# Nanobody swaps against a hexapeptide transferase

The target was a hexapeptide transferase (six repeat-containing protein) from Cyclobacteriaceae.

Target sequence: MFHRVWSQIYRLLYLPSHIIIEGDPIDIIIGRNCYFEKGVRISNKSGGKIEIGENNVFLTGVILATYGGAINIGNNCSFNPYCVIYGHGGLWIGNYVRIATHTIIIPANHIFESRDLPITKQGLTKKGIRIGDDVWIGANVTILDNVIVGKGCVIGAGAVVNKNTSDFGVYGGVPSKQIGKR

Starting nanobody, numbered sequentially like the target: QVQLVESGGGLVQTGDSLRLSCAASGRTSSVNLMGWFRQAPGKERELVAAIVISTGLKYYADFAKGRFTISRDNAKNMLYLRMSSLKPEDTAVYYCAAVILPDPDRPESLEFYWGQGTQVTVSS

Co-folded model of the target and the binder:
Amino acid sequence: MFHRVWSQIYRLLYLPSHIIIEGDPIDIIIGRNCYFEKGVRISNKSGGKIEIGENNVFLTGVILATYGGAINIGNNCSFNPYCVIYGHGGLWIGNYVRIATHTIIIPANHIFESRDLPITKQGLTKKGIRIGDDVWIGANVTILDNVIVGKGCVIGAGAVVNKNTSDFGVYGGVPSKQIGKR
Amino acid sequence: QVQLVESGGGLVQTGDSLRLSCAASGRTSSVNLMGWFRQAPGKERELVAAIVISTGLKYYADFAKGRFTISRDNAKNMLYLRMSSLKPEDTAVYYCAAVILPDPDRPESLEFYWGQGTQVTVSS
């Protein structure tokens, strides 16, 4: 039997059957023991690849959408309801990351400096976002393009993270500032 | 356990369209995926397109994207492959396949059922 063909078929068959999957399913790779509630949507229809490690939890209403980039999630992460996770300039999430309800991760910004064109015609920045291991992101957080969240960080609910964070820092506010350390 | 009969192949010219059909019979309710594969002389059989039955998800190989469309008629147990903008490199025997995974905890239990194949020849 053709081992490449076998691998392709196997991956297609093991994609979750009770959630919405859009785009090219061969580029959606999900590790073992992941849990998906009904209402989750996973999409690479604009191109790109989604790679999810093992033992991750995605609760209802979570959206993973590549928008042409990549989404990489490590192991033992949890995504509470209605998180929106985009992939434009690339998104890399490490291991043991906890993301609370309604948090939005957007690795892109519209360019808007020119007054001679509508904003929609000026393009995007797509630098990407990286989130280290052992990070706790509170509810209703927005993480913006070109941000590295250091390992071990805690991000308080409602924060807007627009700059890199130091490892093990506690951050809050709009825009977020360091308010503590672990 | 699953019988598959392909039809619709033939000799066509570059740029033509062709629709392949596959009639499935037997234990079709157990099928988890149906697909089209192709094999050119001296090459390995490769996946062209597939439908996962439980989800309706469709897969296309890179060479097929934008040119080929897989579809299924559940009531008639028919699988189709509409091929457009055909090229000489699409010349191959095209096989309908049904895939059964009897035990999800035992991936090695995966079974393939194949049709006899239908020749597609695309001349320049």
């Amino acid at each position: 039997m053709f081992h490449r063909v076998w691998s392709q078929i196997y991956r297609l068959l093991y994609l979750p059957s009770h959630i919405i999957i859009e785009g090219d399913p061969i580029d959606i790779i999900i590790g073992r023991n992941c849990y998906f509630e009904k209402g989750v949507r996973i999409s690479n229809k604009s191109g790109g690849k989604i790679e999810i490690g093992e033992n991750n939890v995605f609760l209802t209403g979570v959206i993973l959408a590549t928008y042409g980039g990549a989404i990489n999630i490590g192991n033992n992460c949890s995504f509470n309801p209605y998180c929106v996770i985009y992939g434009h300039g690339g998104l890399w999430i490490g291991n043991y990351v906890r993301i609370a309800t309604h948090t939005i991760i957007i690795p892109a910004n519209h360019i808007f400096e020119s007054r001679d064109l509508p904003i929609t015609k000026q393009g995007l920045t797509k630098k990407g976002i990286r989130i280290g291991d052992d990070v706790w992101i509170g509810a209703n957080v927005t993480i913006l393009d070109n941000v590295i969240v250091g390992k071990g960080c805690v991000i308080g609910a409602g924060a807007v993270v627009n700059k890199n964070t130091s490892d093990f820092g506690v951050y809050g506010g709009v825009p977020s500032k360091q308010i503590g350390k672990r | 356990q699953v019988q598959l009969v392909e039809s619709g192949g033939g000799l066509v010219q570059t740029g033509d369209s062709l629709r392949l059909s596959c009639a499935a019979s037997g234990r079709t309710s157990s099928v988890n995926l149906m697909g089209w594969f192709r094999q050119a002389p001296g090459k390995e059989r490769e996946l062209v397109a597939a439908i996962v039955i439980s989800t309706g998800l469709k897969y296309y190989a890179d060479f097929a994207k934008g040119r080929f469309t897989i579809s299924r008629d559940n009531a008639k147990n028919m699988l189709y492959l509409r091929m457009s903008s055909l090229k000489p490199e699409d010349t191959a025997v095209y096989y309908c396949a049904a895939v059964i995974l009897p035990d999800p905890d035992r991936p090695e239990s995966l079974e393939f059922y194949w049709g006899q194949g239908t020749q597609v020849t695309v001349s320049s």

All structures and binding outcomes here came from computer prediction, and none was measured experimentally.

## L to V at position 57, L to P at position 101

The binder's L57 (CDR2) lay against target I21, and its L101 (CDR3) against target L13 and Y14. Swapping both was predicted to be damaging, and no reliable pose emerged. Lost hydrophobic reach or proline's backbone constraint could have been responsible. The starting nanobody remained the parent sequence, the best so far and the basis for the next design.

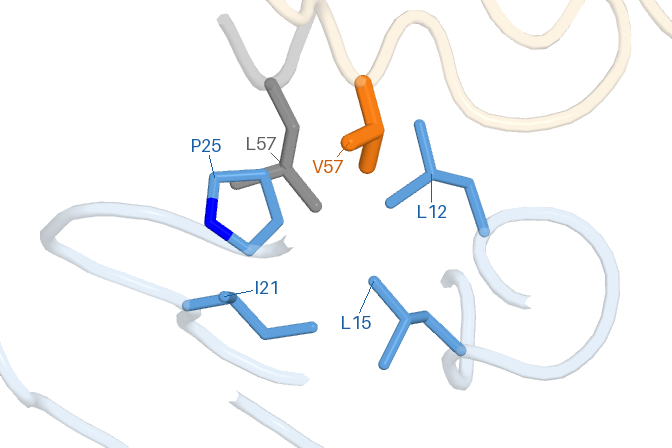
L to V at position 57, with the old side chain gray, the new one orange and target L12, L15, I21 and P25 blue. Each close-up shows one of several predicted models, with close polar atoms joined by dashes; only those that persist from model to model count as bonds in the text.

## L to F at position 101

This swap put an aromatic ring where leucine met target L13 and Y14. It was predicted to be damaging and was dropped. The binder had no dependable placement, perhaps because the ring fitted this helical surface less well than leucine.

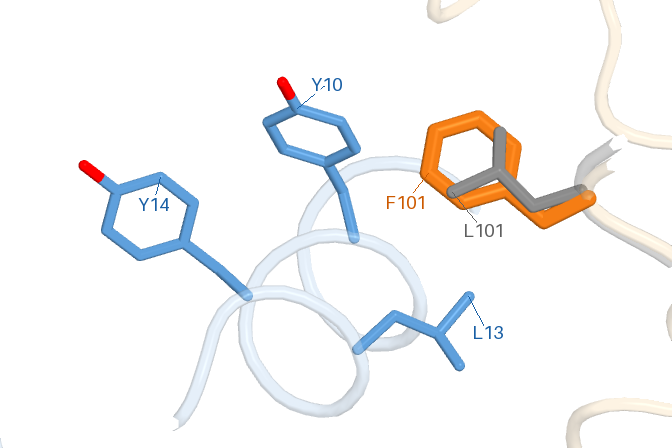
L to F at position 101, beside target Y10, L13 and Y14.

## D to A at position 103, L to E at position 110

In CDR3, D103 had no lasting target contact, while L110 rested on target W6 and I9. The pair was predicted to be damaging, and neither swap was kept. The pose was uncertain. A charge against hydrophobic residues was a plausible cause, though the swaps were not separated.

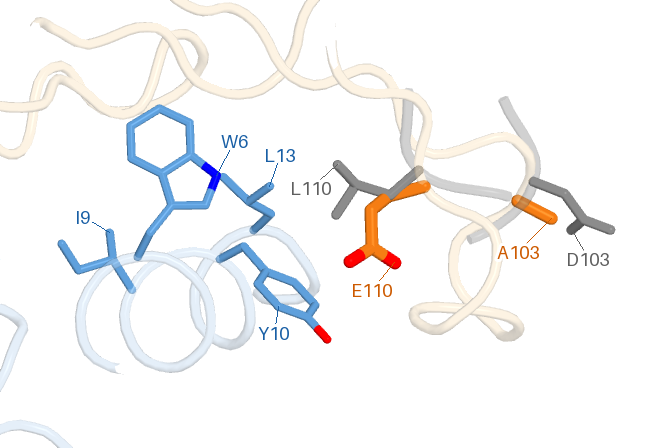
L to E at position 110 and D to A at position 103, with target W6, I9, Y10 and L13.

## L to N at position 33

The binder's L33 (CDR1) nestled against target I9, L12 and L13. Asparagine was predicted to be severely damaging, so leucine stayed. No convincing pose formed, probably because these aliphatic side chains offered an amide no hydrogen-bond partners.

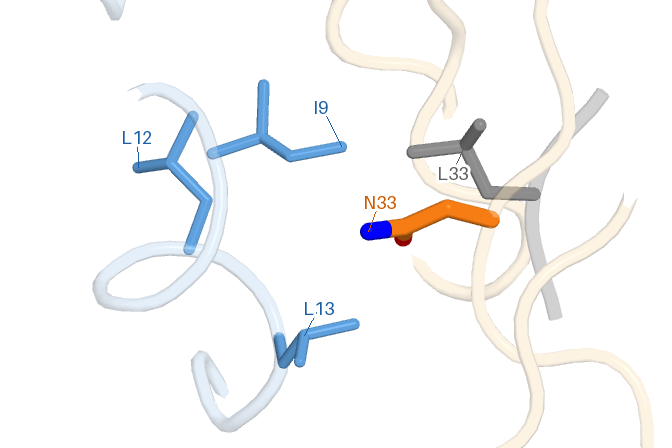
L to N at position 33, facing target I9, L12 and L13.

## V to I at position 52, R to S at position 106

V52 in CDR2 touched target L12, whereas R106 in CDR3 had no consistent contact. Together the swaps were predicted to be advantageous, and both entered the parent sequence.

I52 reached target L13 as well as L12, while S106 still had no stable partner. The pose shifted: binder S54 hydrogen-bonded to the backbone of target L15, L57 met target E22, and framework F37 moved from target V5 to F2. Binder L33 lost target I9 and L12. Isoleucine's extra carbon may have improved packing, but neither swap could be credited alone.

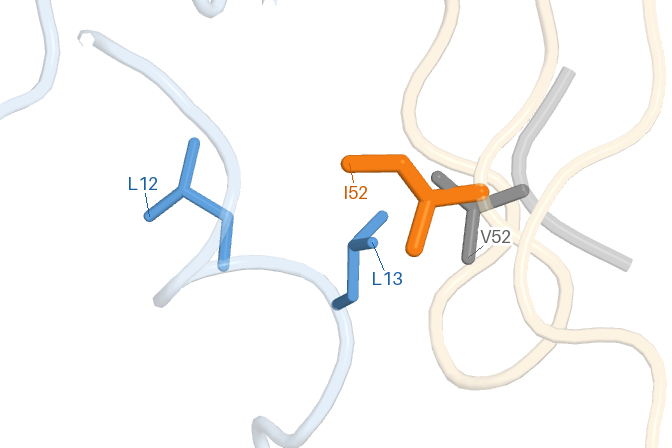
V to I at position 52, against target L12 and L13.

## Y to Q at position 59, D to S at position 105

The binder's Y59 (CDR2) now leaned on target V5 and P25, and D105 (CDR3) only grazed target R32. This design was predicted to be highly damaging and was discarded. It gave no trustworthy pose. Losing the ring's broad packing surface seemed the likelier cause, given the aspartate's marginal contact.

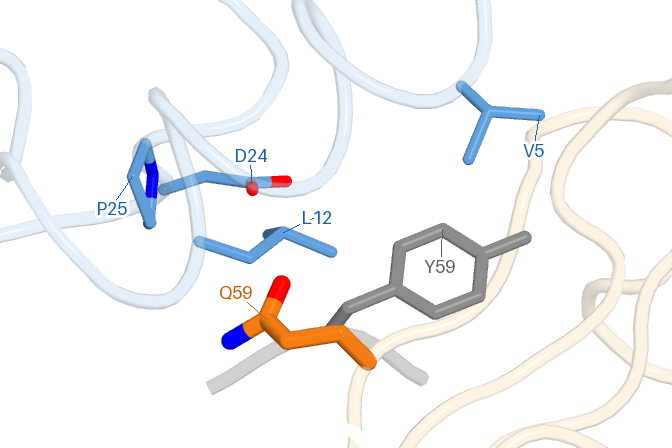
Y to Q at position 59, among target V5, L12, D24 and P25.

## L to V at position 33, L to Y at position 101

Binder L33 touched target L13, while L101 lay against target Y10 and Y14 and made a backbone hydrogen bond to Y14. Replacing both leucines was predicted to be severely damaging, so they were retained. The model could not place the binder with confidence. Valine may have been too short, tyrosine too bulky, or both.

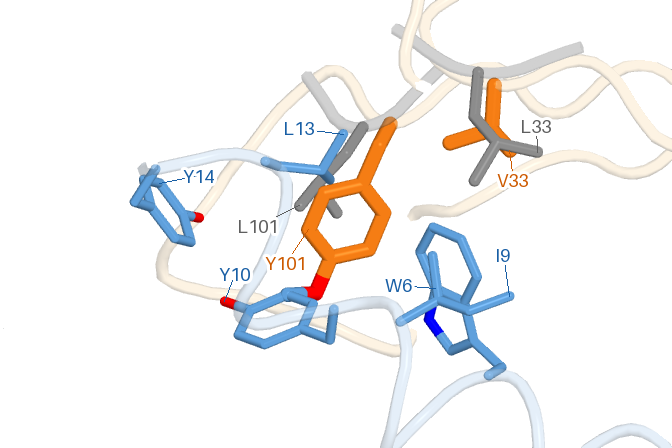
L to Y at position 101 and L to V at position 33, with target W6, I9, Y10, L13 and Y14.

## Y to N at position 59, L to Y at position 110

In the parent sequence, Y59 covered target V5 and P25, and L110 touched target W6. The combination was predicted to be very damaging and was set aside.

Y110 still met target W6, but N59 touched target L12 instead of V5 and P25. Binder L33 regained target I9, while S54 lost its bond to target L15 and L57 lost target E22. Both designs with an amide at 59 had now suffered, suggesting that the ring mattered, although each carried another swap.

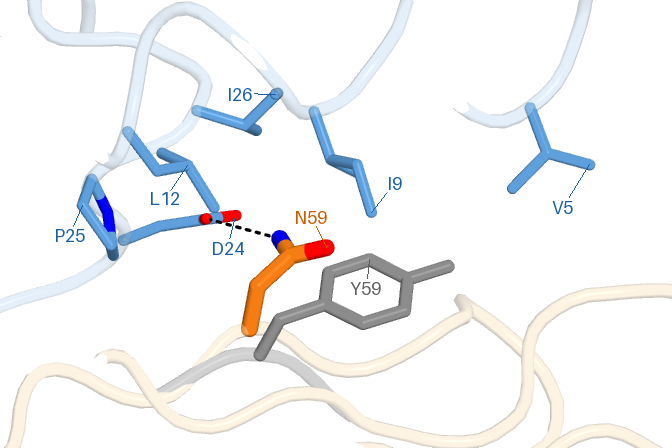
Y to N at position 59, with target V5, I9, L12, D24, P25 and I26.

## S to N at position 54

The binder's S54 (CDR2) hydrogen-bonded to the backbone of target L15, just beyond the helix. Asparagine was predicted to be advantageous and joined the parent sequence. It kept that bond and also bonded to the backbone of target L13. The longer amide probably suited the exposed backbone groups that a helix leaves unpaired at its end.

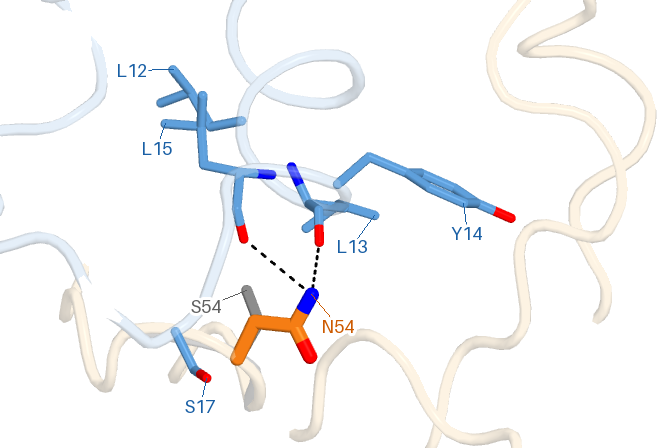
S to N at position 54, near target L12, L13, Y14, L15 and S17.

## T to S at position 55

Next door, binder T55 sat against target L15 and I21. Removing its methyl group was predicted to be highly damaging, and threonine stayed. Serine held no steady contact, suggesting that the methyl had supplied the packing against these nonpolar residues.

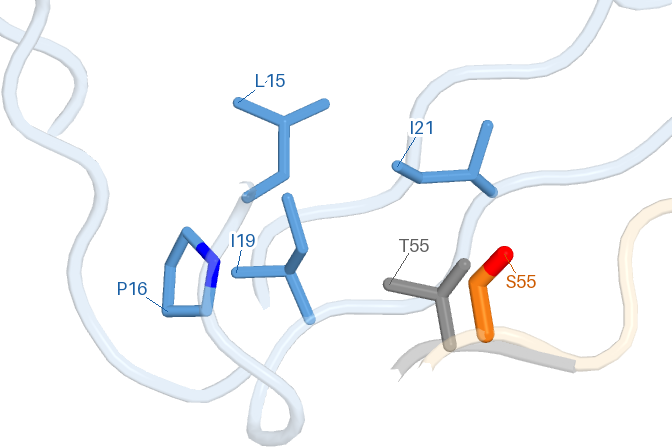
T to S at position 55, beside target L15, P16, I19 and I21.

## P to I at position 104

P104 in CDR3 rested on target Y14. The swap was predicted to be tolerated, with essentially no change, and was not carried forward. Isoleucine touched target Y10 and R11 as well as Y14. The wider contact brought no evident gain, possibly because the loop lost proline's rigidity.

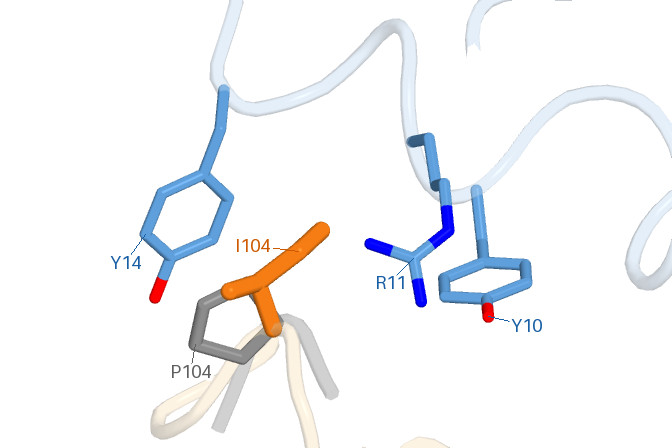
P to I at position 104, with target Y10, R11 and Y14.

## L to I at position 101, F to E at position 112

Binder L101 now spanned target W6, Y10, L13 and Y14, with its backbone bond to Y14, while F112 (CDR3) met target F2. These swaps were predicted to be severely damaging, leaving the parent sequence unchanged.

I101 retained only target L13. E112 still touched target F2 and hydrogen-bonded to W6, but binder F37 lost target F2 and T55 lost target L15. The new polar contact apparently could not offset the lost packing.

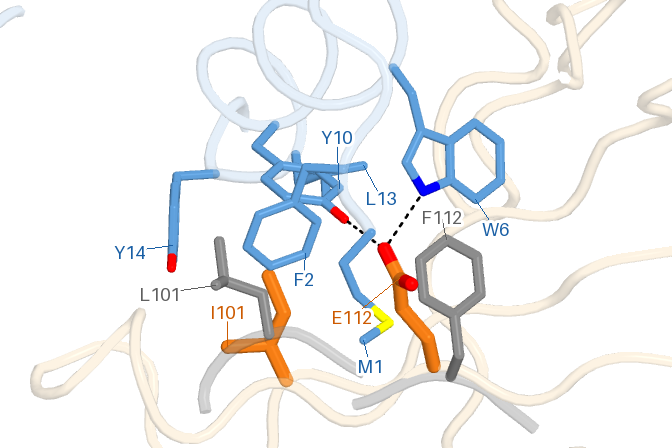
L to I at position 101 and F to E at position 112, with target M1, F2, W6, Y10, L13 and Y14.

## K to T at position 58, E to D at position 108

K58 (CDR2) only brushed target G23 and P25, and E108 (CDR3) had no regular partner. The pair was predicted to be tolerated, making no real difference, and was not adopted. Both new residues stayed similarly peripheral, which probably explained the result. A salt bridge appeared between binder D105 and target R11 without evident benefit.

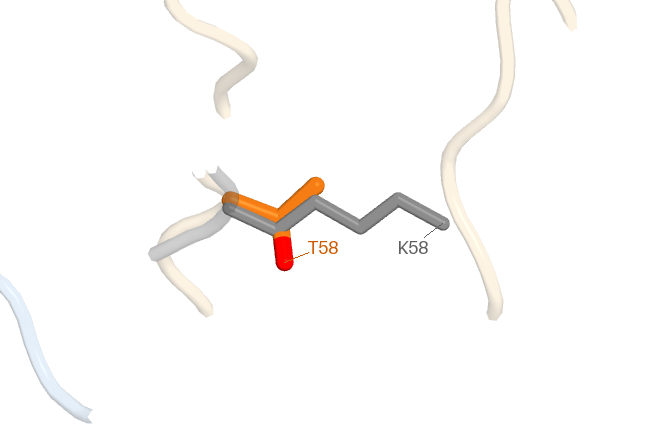
K to T at position 58, with no target residue near enough to be drawn.

## L to I at position 101

This design changed only the leucine that spanned target W6, Y10, L13 and Y14. Even this isomer was predicted to be very damaging, and it was rejected. Isoleucine kept the backbone bond and the other contacts but lost target Y10. Alongside the earlier aromatic swaps, this suggested that leucine's shape mattered more than hydrophobicity alone.

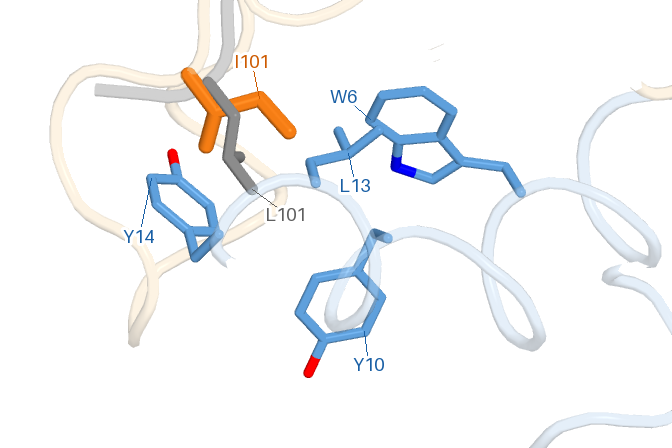
L to I at position 101, against target W6, Y10, L13 and Y14.

## L to H at position 33

Binder L33 still leaned on target L13. Histidine was predicted to be severely damaging and was not kept. No credible pose remained. As with asparagine, a polar group probably suited this hydrophobic patch poorly.

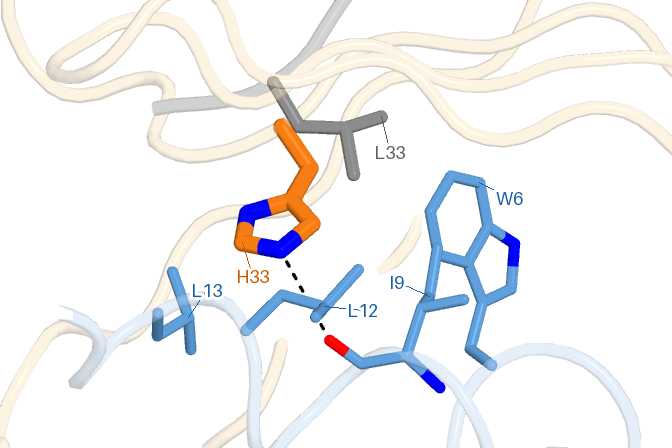
L to H at position 33, near target W6, I9, L12 and L13.

## N to D at position 32, I to M at position 52

The binder's N32 (CDR1) touched target L13, and I52 touched target L12 and L13. Changing both was predicted to be highly damaging, so the parent sequence stood.

D32 barely reached target L13. M52 extended its contacts to target I9 and P25, but binder N54 lost its bond to the backbone of target L15. Either the new charge or methionine's length may have unsettled the fit.

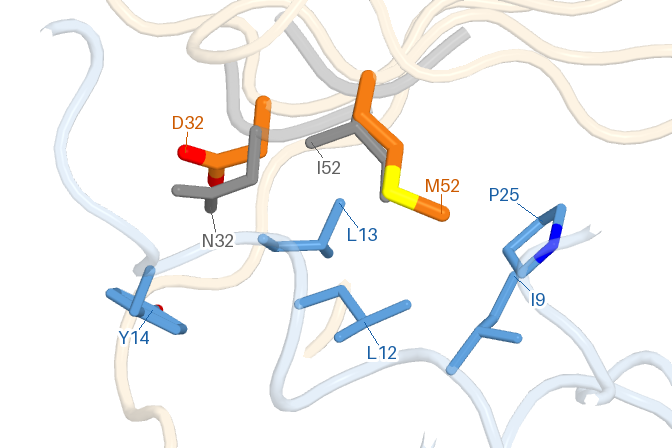
I to M at position 52 and N to D at position 32, with target I9, L12, L13, Y14 and P25.

## The final design and what the target favored

The best design carried V to I at position 52, S to N at position 54 and R to S at position 106. It was predicted to be far better than the start, with moderate confidence in the modelled interface.

Final sequence: QVQLVESGGGLVQTGDSLRLSCAASGRTSSVNLMGWFRQAPGKERELVAAIIINTGLKYYADFAKGRFTISRDNAKNMLYLRMSSLKPEDTAVYYCAAVILPDPDSPESLEFYWGQGTQVTVSS

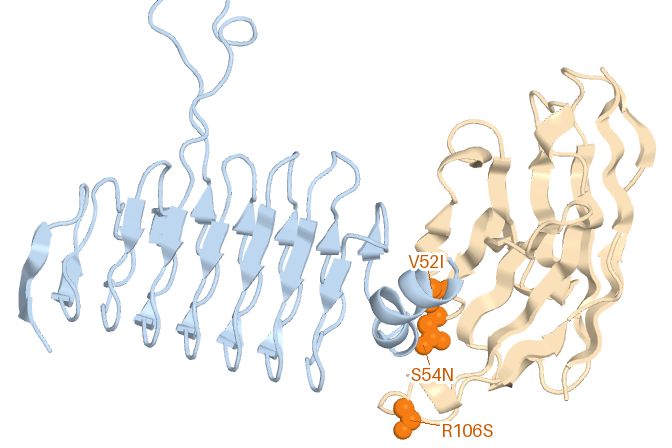
The whole final complex, with the target pale blue, the binder pale orange and side chains differing from the start as orange spheres.

The predictions favored closely fitted hydrophobic side chains along the target's N-terminal helix. Leucine was preferred at binder position 33, against target L13, and at 101, across target W6, Y10, L13 and Y14. Isoleucine at 52 covered target L12 and L13, and L110 met target W6, though neither was tested alone. Binder F37, L47 and F112 gathered around target F2.

Beyond the helix, the predictions favored asparagine at 54 for backbone hydrogen bonds and threonine at 55 for packing against target L15 and I21. They also supported keeping tyrosine at 59, near target V5, P25 and I26, with evidence only from paired swaps.

Positions 58, 104 and 108 accepted the swaps tried without gain. The predictions argued against polar or charged groups on the hydrophobic patches, reshaping L101, and trimming T55.